Biochemist: The target is an XRE family transcriptional regulator from Dyadobacter, possibly a single domain of it: MGLAIWGFQKAAKFVKSLKNKHTMTDFGSNFRKLREWAGLSQEALGASLNVSASVINRIENNKRRLDIQILQNLANALQLDVALVVAVMFKGKSALPKQRAEKALPVPA

The starting design is a 72-residue minibinder: MEVTQKELKKMIKKAKRFMDKVIKGKKISEEQKNEAWFHLTVLEYIGFKNPEFKESYKTAKELKKELDKYLN

Predicted structure:
């Protein structure tokens, strides 16, 4: 229950910023940065999300949109809070911890 | 954290008005489409995880149907 509230808080804060309408976000690039920060190839992340590497590539090239299932699965696969994943999607690398955290890199897939 | 139902409704209304402009009225770039889509996905997620906010879920799904008409 508490985890959903802080995830909700992050999304609500971002929705408030929509009234400013200052920047267009490259979600594909930010998705790629998250994957690279986690040390995963497109193939490895795809396996973790039960999609092909081609699907990952299409997301990163803005040819496929994220849905709530992929968002949830991405957070689960990387063992990250959904709020952090959302922040990365909107802000890019600046929202991430500096370096890979070993626990954020689930190698034994 | 204390996001009230009333405050969330205000945010959804503002997002909806912005998305309506993006979806219905103008040439939109792939970046604008992706941004609109992801905002709606976040709202949908909130409603999905929190049944007391099902208005957010319902609104997000409706707007994504509208946006989908402009996606290929």
């Amino acid at each position: 229950m508490g985890l959903a509230i802080w995830g909700f808080q992050k999304a609500a804060k971002f929705v408030k910023s929509l009234k400013n309408k200052h920047t267009m976000t490259d979600f594909g690039s930010n998705f790629r940065k998250l994957r690279e920060w986690a040390g995963l190839s497109q193939e490895a992340l795809g396996a973790s999300l039960n999609v092909s590497a081609s699907v990952i590539n299409r997301i990163e090239n803005n040819k496929r949109r994220l849905d709530i299932q992929i968002l949830q699965n991405l957070a689960n696969a990387l063992q990250l809070d959904v709020a952090l994943v959302v922040a990365v999607m909107f802000k890019g690398k600046s929202a991430l911890p500096k370096q890979r955290a070993e626990k954020a890199l689930p190698v034994p897939a | 954290m204390e996001v009230t139902q009333k405050e969330l409704k205000k945010m959804i209304k503002k997002a909806k008005r912005f998305m309506d402009k993006v979806i219905k009225g103008k040439k939109i770039s792939e970046e604008q489409k992706n941004e609109a889509w992801f905002h709606l996905t976040v709202l949908e997620y909130i409603g999905f995880k929190n049944p007391e906010f099902k208005e957010s879920y319902k609104t997000a799904k409706e707007l994504k149907k509208e946006l989908d008409k402009y996606l290929n």

How does it sit?

Structural biologist: The structures and outcomes here are all computed, with binding predicted from a model's interface score and never measured. The binder leads with its second helix. Its F38 lies among target F27, L66, V86, M89 and F90, and its Y45 meets target I68, L71, Q72 and V82. Binder W37 and T41 hydrogen-bond to the backbone of target L66. This design is our first reference.

Biochemist: What does the opening round, L40F+T41I, do?

Structural biologist: Computed binding goes down. Binder L40 has no steady contact, but T41 bonds to the target's L66 loop, and isoleucine lacks the necessary hydroxyl. That may matter, though the model cannot place this variant reliably, and either replacement could be responsible.

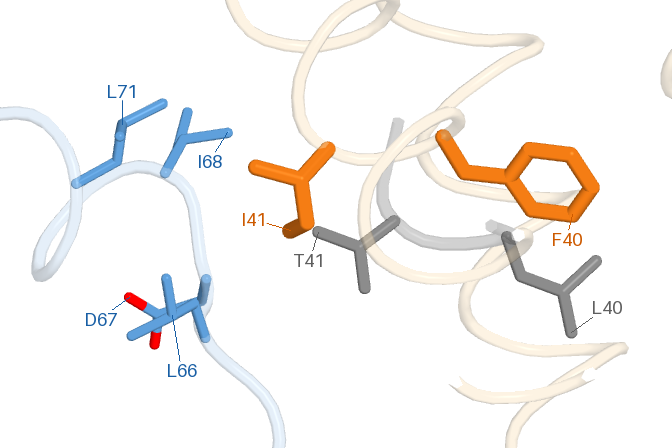
T41I and L40F beside target L66, D67, I68 and L71, with old side chains gray, new ones orange and target residues blue. The close-ups each come from a single predicted structure, whose polar contacts are dashed; the description keeps to bonds found in a majority of the models.

Biochemist: And Q32I+I46K?

Structural biologist: It ranks lower, with an uncertain pose. In the reference, binder Q32 touches target M24, and I46 rests against target F8. Lysine plausibly brings an unwelcome charge to that nonpolar contact.

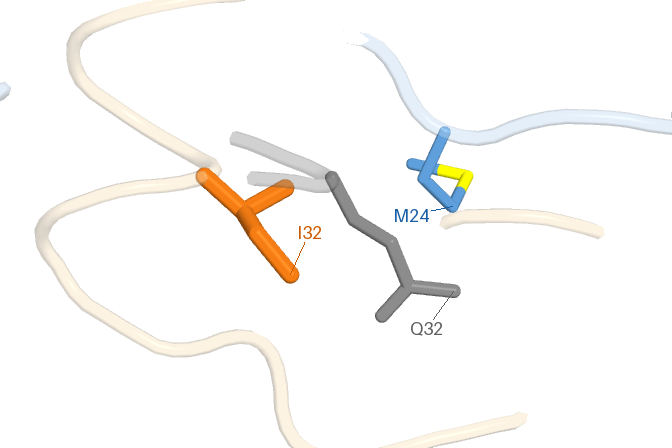
Q32I near target M24, overlaid on the earlier pose.

Biochemist: How does E44F+Y45W fare?

Structural biologist: It is far less likely to bind, by the model, which finds no dependable pose. Binder E44 leans on target I68, while Y45 combines nonpolar packing with a hydrogen bond to target Q72. Tryptophan is bulkier and lacks the hydroxyl, so it may fit poorly.

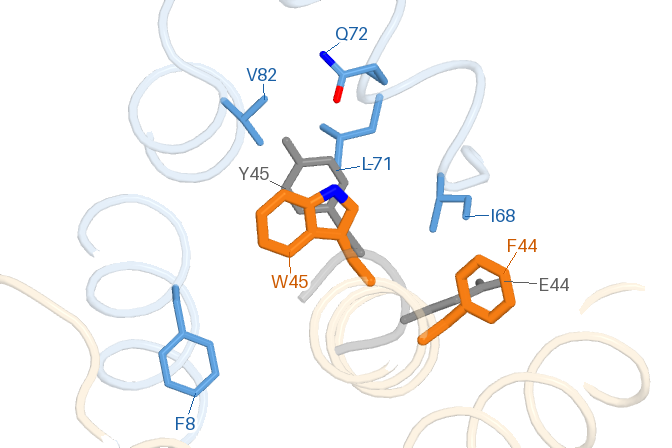
Y45W and E44F near target I68, L71, Q72 and V82, overlaid on the earlier pose.

Biochemist: What about V3I+E31D+E35D?

Structural biologist: That is inferior by the score, and its placement is unclear. Binder V3 touches target F8, E31 grazes target M24 and T25, and E35 hydrogen-bonds to the T25 backbone. Aspartate keeps the charge but may be too short for that bond.

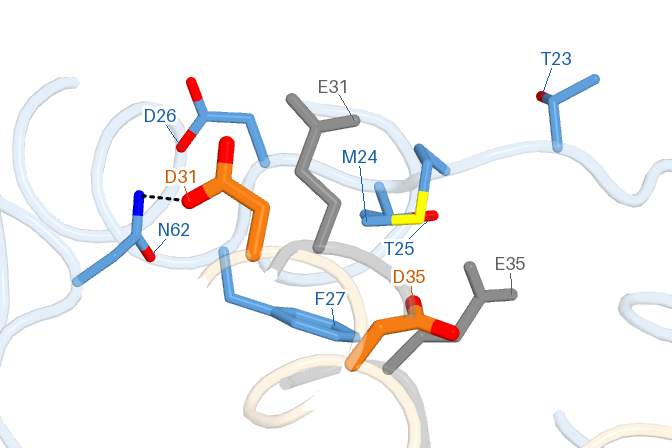
E35D and E31D beside target M24, T25, D26 and F27.

Biochemist: Next, F18W+L43R?

Structural biologist: It is expected to hurt. Neither binder residue holds a steady target contact in the reference, and the variant's pose is unresolved, so contacts don't explain this.

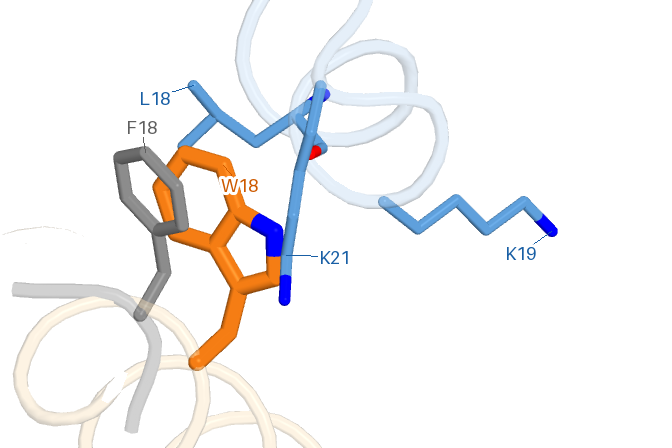
F18W near target L18, K19 and K21, overlaid on the earlier pose.

Biochemist: What happens with V3Y+E30Y?

Structural biologist: It ranks about level, so the reference stays. Binder position 30 gains contacts as tyrosine, touching target N62 and K63 and hydrogen-bonding to the K63 and R64 backbone. But the pose moves: binder positions 3 and 46 lose target F8, and binder L71 loses target R65. Gains and losses may cancel.

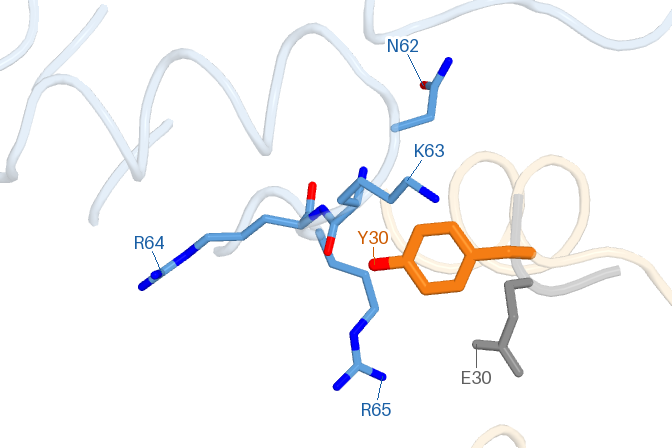
E30Y beside target N62, K63, R64 and R65, with the old binder overlaid on the new pose.

Biochemist: And L43A+E44D?

Structural biologist: Computed binding falls sharply, leaving no trustworthy pose. Shortening binder E44 could weaken its contact with target I68. Binder L43 has no steady partner on the target, though alanine might deprive the binder's own fold of support.

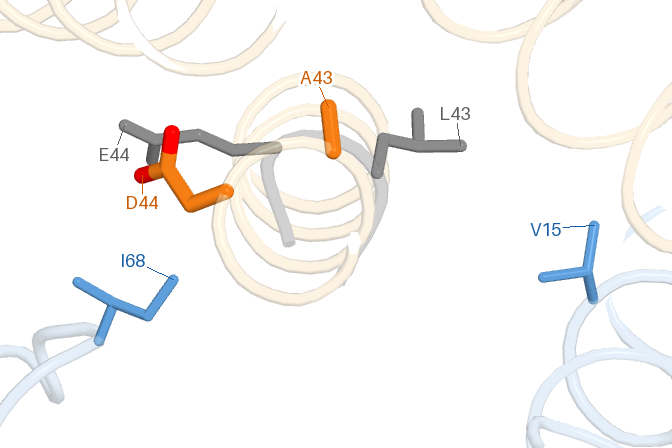
E44D and L43A with target V15 and I68.

Biochemist: Where does F38Y+V42S+F48V land?

Structural biologist: It ranks lower, and the model is unsure where it sits. Binder F38 and V42 share target V86, while F48 covers target I68. Adding two hydroxyls and removing a ring probably suits this greasy surface poorly.

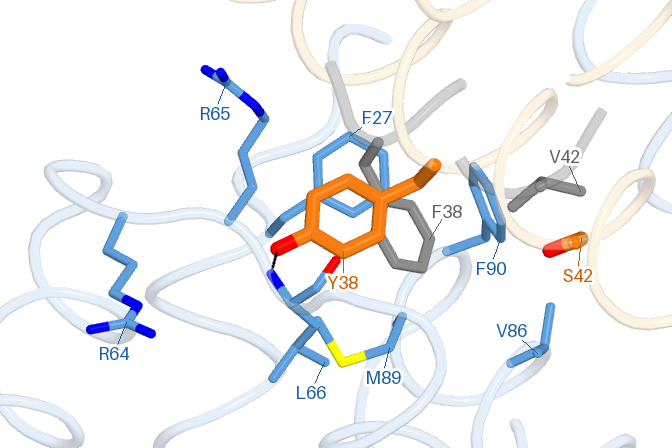
F38Y and V42S near target F27, L66, V86, M89 and F90.

Biochemist: What does K14R+Y45M give?

Structural biologist: A design far inferior by the score, without a settled pose. Binder K14 only brushes target K19, so I suspect position 45. Methionine, like tryptophan, cannot reproduce tyrosine's shape and its hydroxyl bond to target Q72, although neither replacement appears alone.

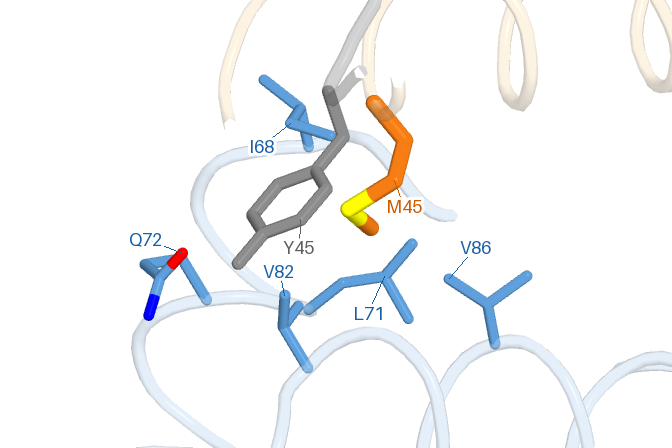
Y45M among target I68, L71, Q72, V82 and V86.

Biochemist: How about V3M+L43M?

Structural biologist: Computed binding is essentially unchanged, and neither is kept. Binder position 3 trades target F8 for I5, one nonpolar partner for another, while position 43 still makes no lasting contact.

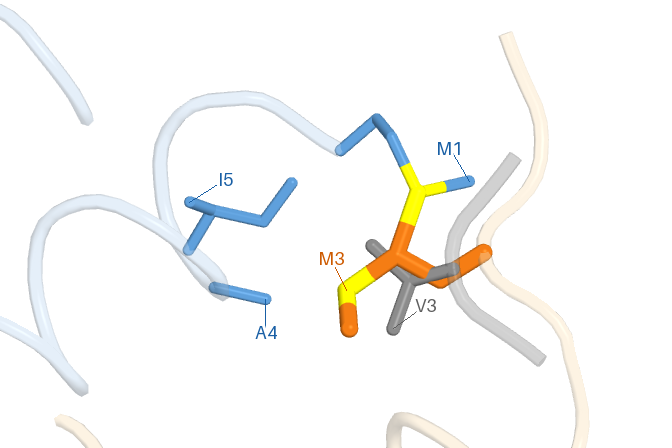
V3M near target M1, A4 and I5, with the old binder overlaid on the new pose.

Biochemist: And L8A+A15V+V42I?

Structural biologist: It is less likely to bind, by the model, and its position is doubtful. Alanine may not reach target F8 as binder L8 does, and isoleucine could crowd target V86. Binder A15 has no regular contact to lose.

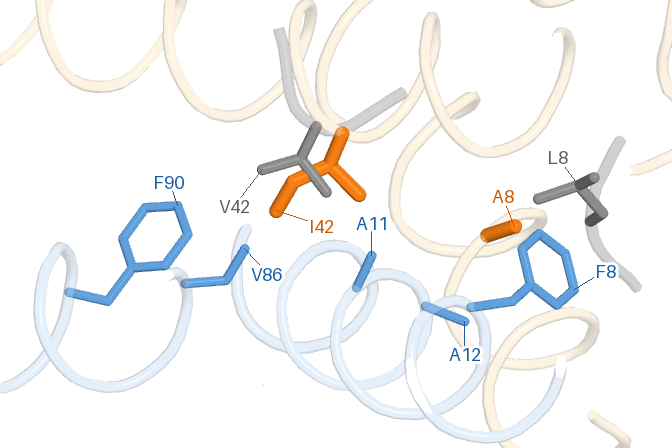
V42I and L8A near target F8, V86 and F90, overlaid on the earlier pose.

Biochemist: What comes of M1H+F38I?

Structural biologist: It is expected to hurt, and no clear pose emerges. Binder M1 merely skims target I5, whereas F38 spans the hydrophobic patch from target F27 to F90. Isoleucine is nonpolar too, but may not fill the space of a flat ring.

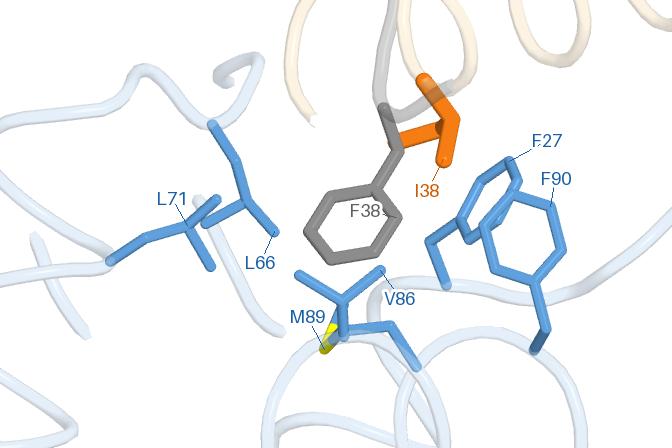
F38I among target F27, L66, V86, M89 and F90.

Biochemist: What about E31A+Q32F+N50D?

Structural biologist: Computed binding goes up, and this becomes the reference. The pose shifts, and binder A31 settles against target M24, which glutamate only grazed. Binder F32 keeps M24 and adds target L18, while position 50 stays out of contact. Nonpolar side chains plausibly suit those two partners, but no single replacement can take the credit.

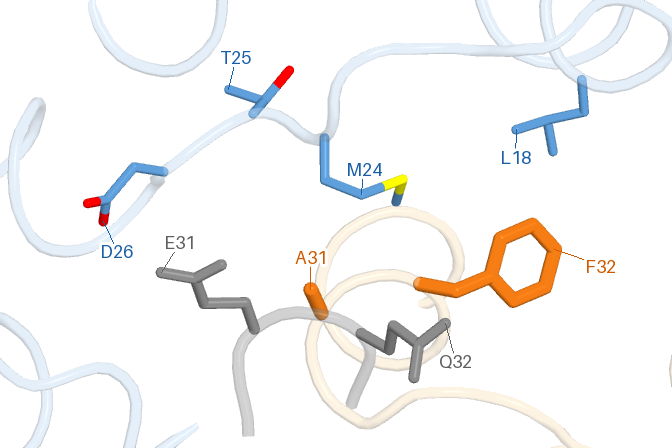
Q32F and E31A beside target L18, M24, T25 and D26.

Biochemist: From there, M11N+F38M?

Structural biologist: It ranks below the new reference. Binder M11 no longer has a steady contact there, and asparagine picks up target F8. However, M38 loses target V86, and binder T41 loses its backbone bond as the pose moves. A flexible chain seems to fill the patch less completely than phenylalanine.

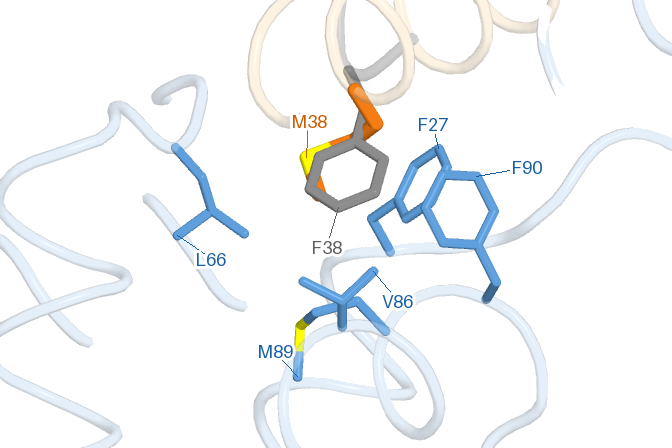
F38M among target F27, L66, V86, M89 and F90.

Biochemist: And E2K+W37H?

Structural biologist: It is about equal by the score, so the reference stands. Binder position 2 has no stable contact either way. Histidine keeps target R65, but in the shifted pose both backbone bonds to target L66 disappear. Binder F32 also loses target L18, while D20 gains target A11. Those backbone bonds therefore look dispensable here.

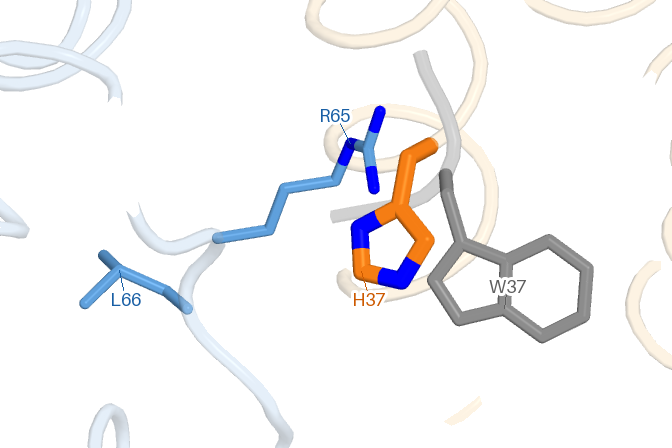
W37H beside target R65 and L66, with the old binder overlaid on the new pose.

Biochemist: How does F18Y+H39F+V42Q do?

Structural biologist: It is much less likely to bind, by the model, and cannot be placed with assurance. In this reference, binder F18, H39 and V42 touch target L18, F90 and V86, respectively. Glutamine may be too long and polar for V86, though all three contacts are at stake.

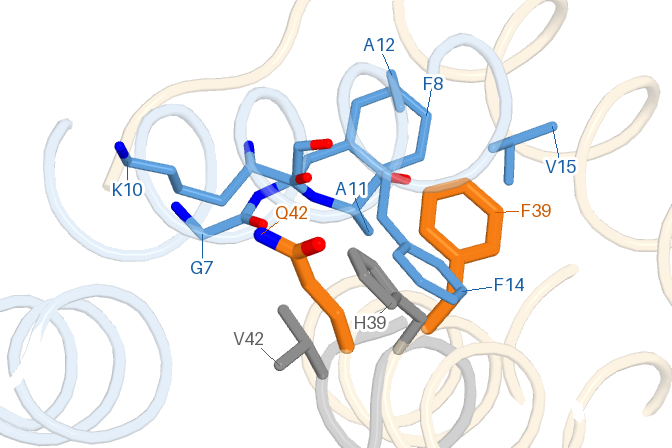
V42Q and H39F near target F8, A11, F14 and V15, overlaid on the earlier pose.

Biochemist: What does N34S+D68L do?

Structural biologist: It is far superior by the score and becomes the reference. Binder S34 nestles against target F27, which asparagine only skirted in the previous reference. Binder L68 gives up aspartate's salt bridge and just brushes target R65. The pose shifts: binder M1, A31 and E35 gain target V82, D26 and F90, respectively, while F32 loses target L18 and W37 loses its backbone bond. The smaller serine may allow closer seating, but the pair's effects cannot be separated.

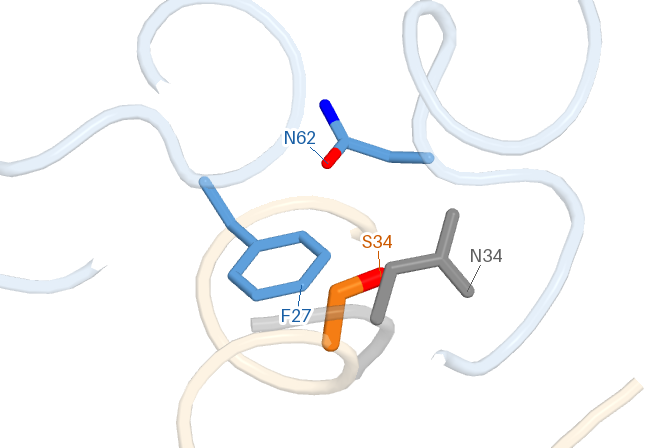
N34S beside target F27 and N62, with the old binder overlaid on the new pose.

Biochemist: And E7Q+K49Y?

Structural biologist: Computed binding drops steeply, with no reliable pose. Binder E7 lacks a steady contact and K49 hardly reaches target Q72, so contacts offer little explanation.

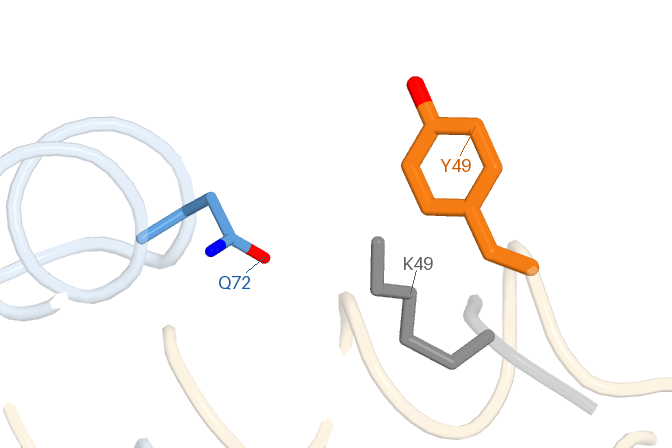
K49Y near target Q72, overlaid on the earlier pose.

Biochemist: Which design is best overall?

Structural biologist: The one carrying E31A+Q32F+N34S+N50D+D68L, which ranks far higher than the start and has a confidently predicted interface: MEVTQKELKKMIKKAKRFMDKVIKGKKISEAFKSEAWFHLTVLEYIGFKDPEFKESYKTAKELKKELLKYLN

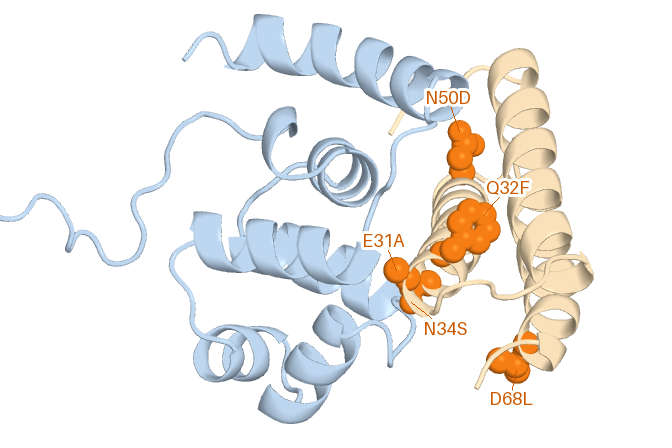
The whole final complex, with the target pale blue, the binder pale orange and side chains that differ from the start as orange spheres.

Biochemist: So what does this target want from a binder?

Structural biologist: The predictions favor a helix laid across its hydrophobic surface. On the binder, that means phenylalanine at 38 for the patch around target F27 and F90, a compact valine at 42 against target V86, and tyrosine at 45 to pack beside target I68 and hydrogen-bond to Q72. Binder E44 and F48 flank target I68, although E44 lies near the like charge of target D67. That aspartate pairs with binder W37 and K64, while binder T41 bonds to the target's L66 backbone.

Small residues at binder 31 and 34, near target D26 and F27, are favored in the company of the other retained replacements. The predictions discourage reshaping binder 38, 42, 44 or 45, with the caveat that each of those changes comes alongside others. Avoid judging by individual polar bonds, too: added hydrogen bonds can leave the ranking level, and a design can lose a salt bridge yet rank far higher.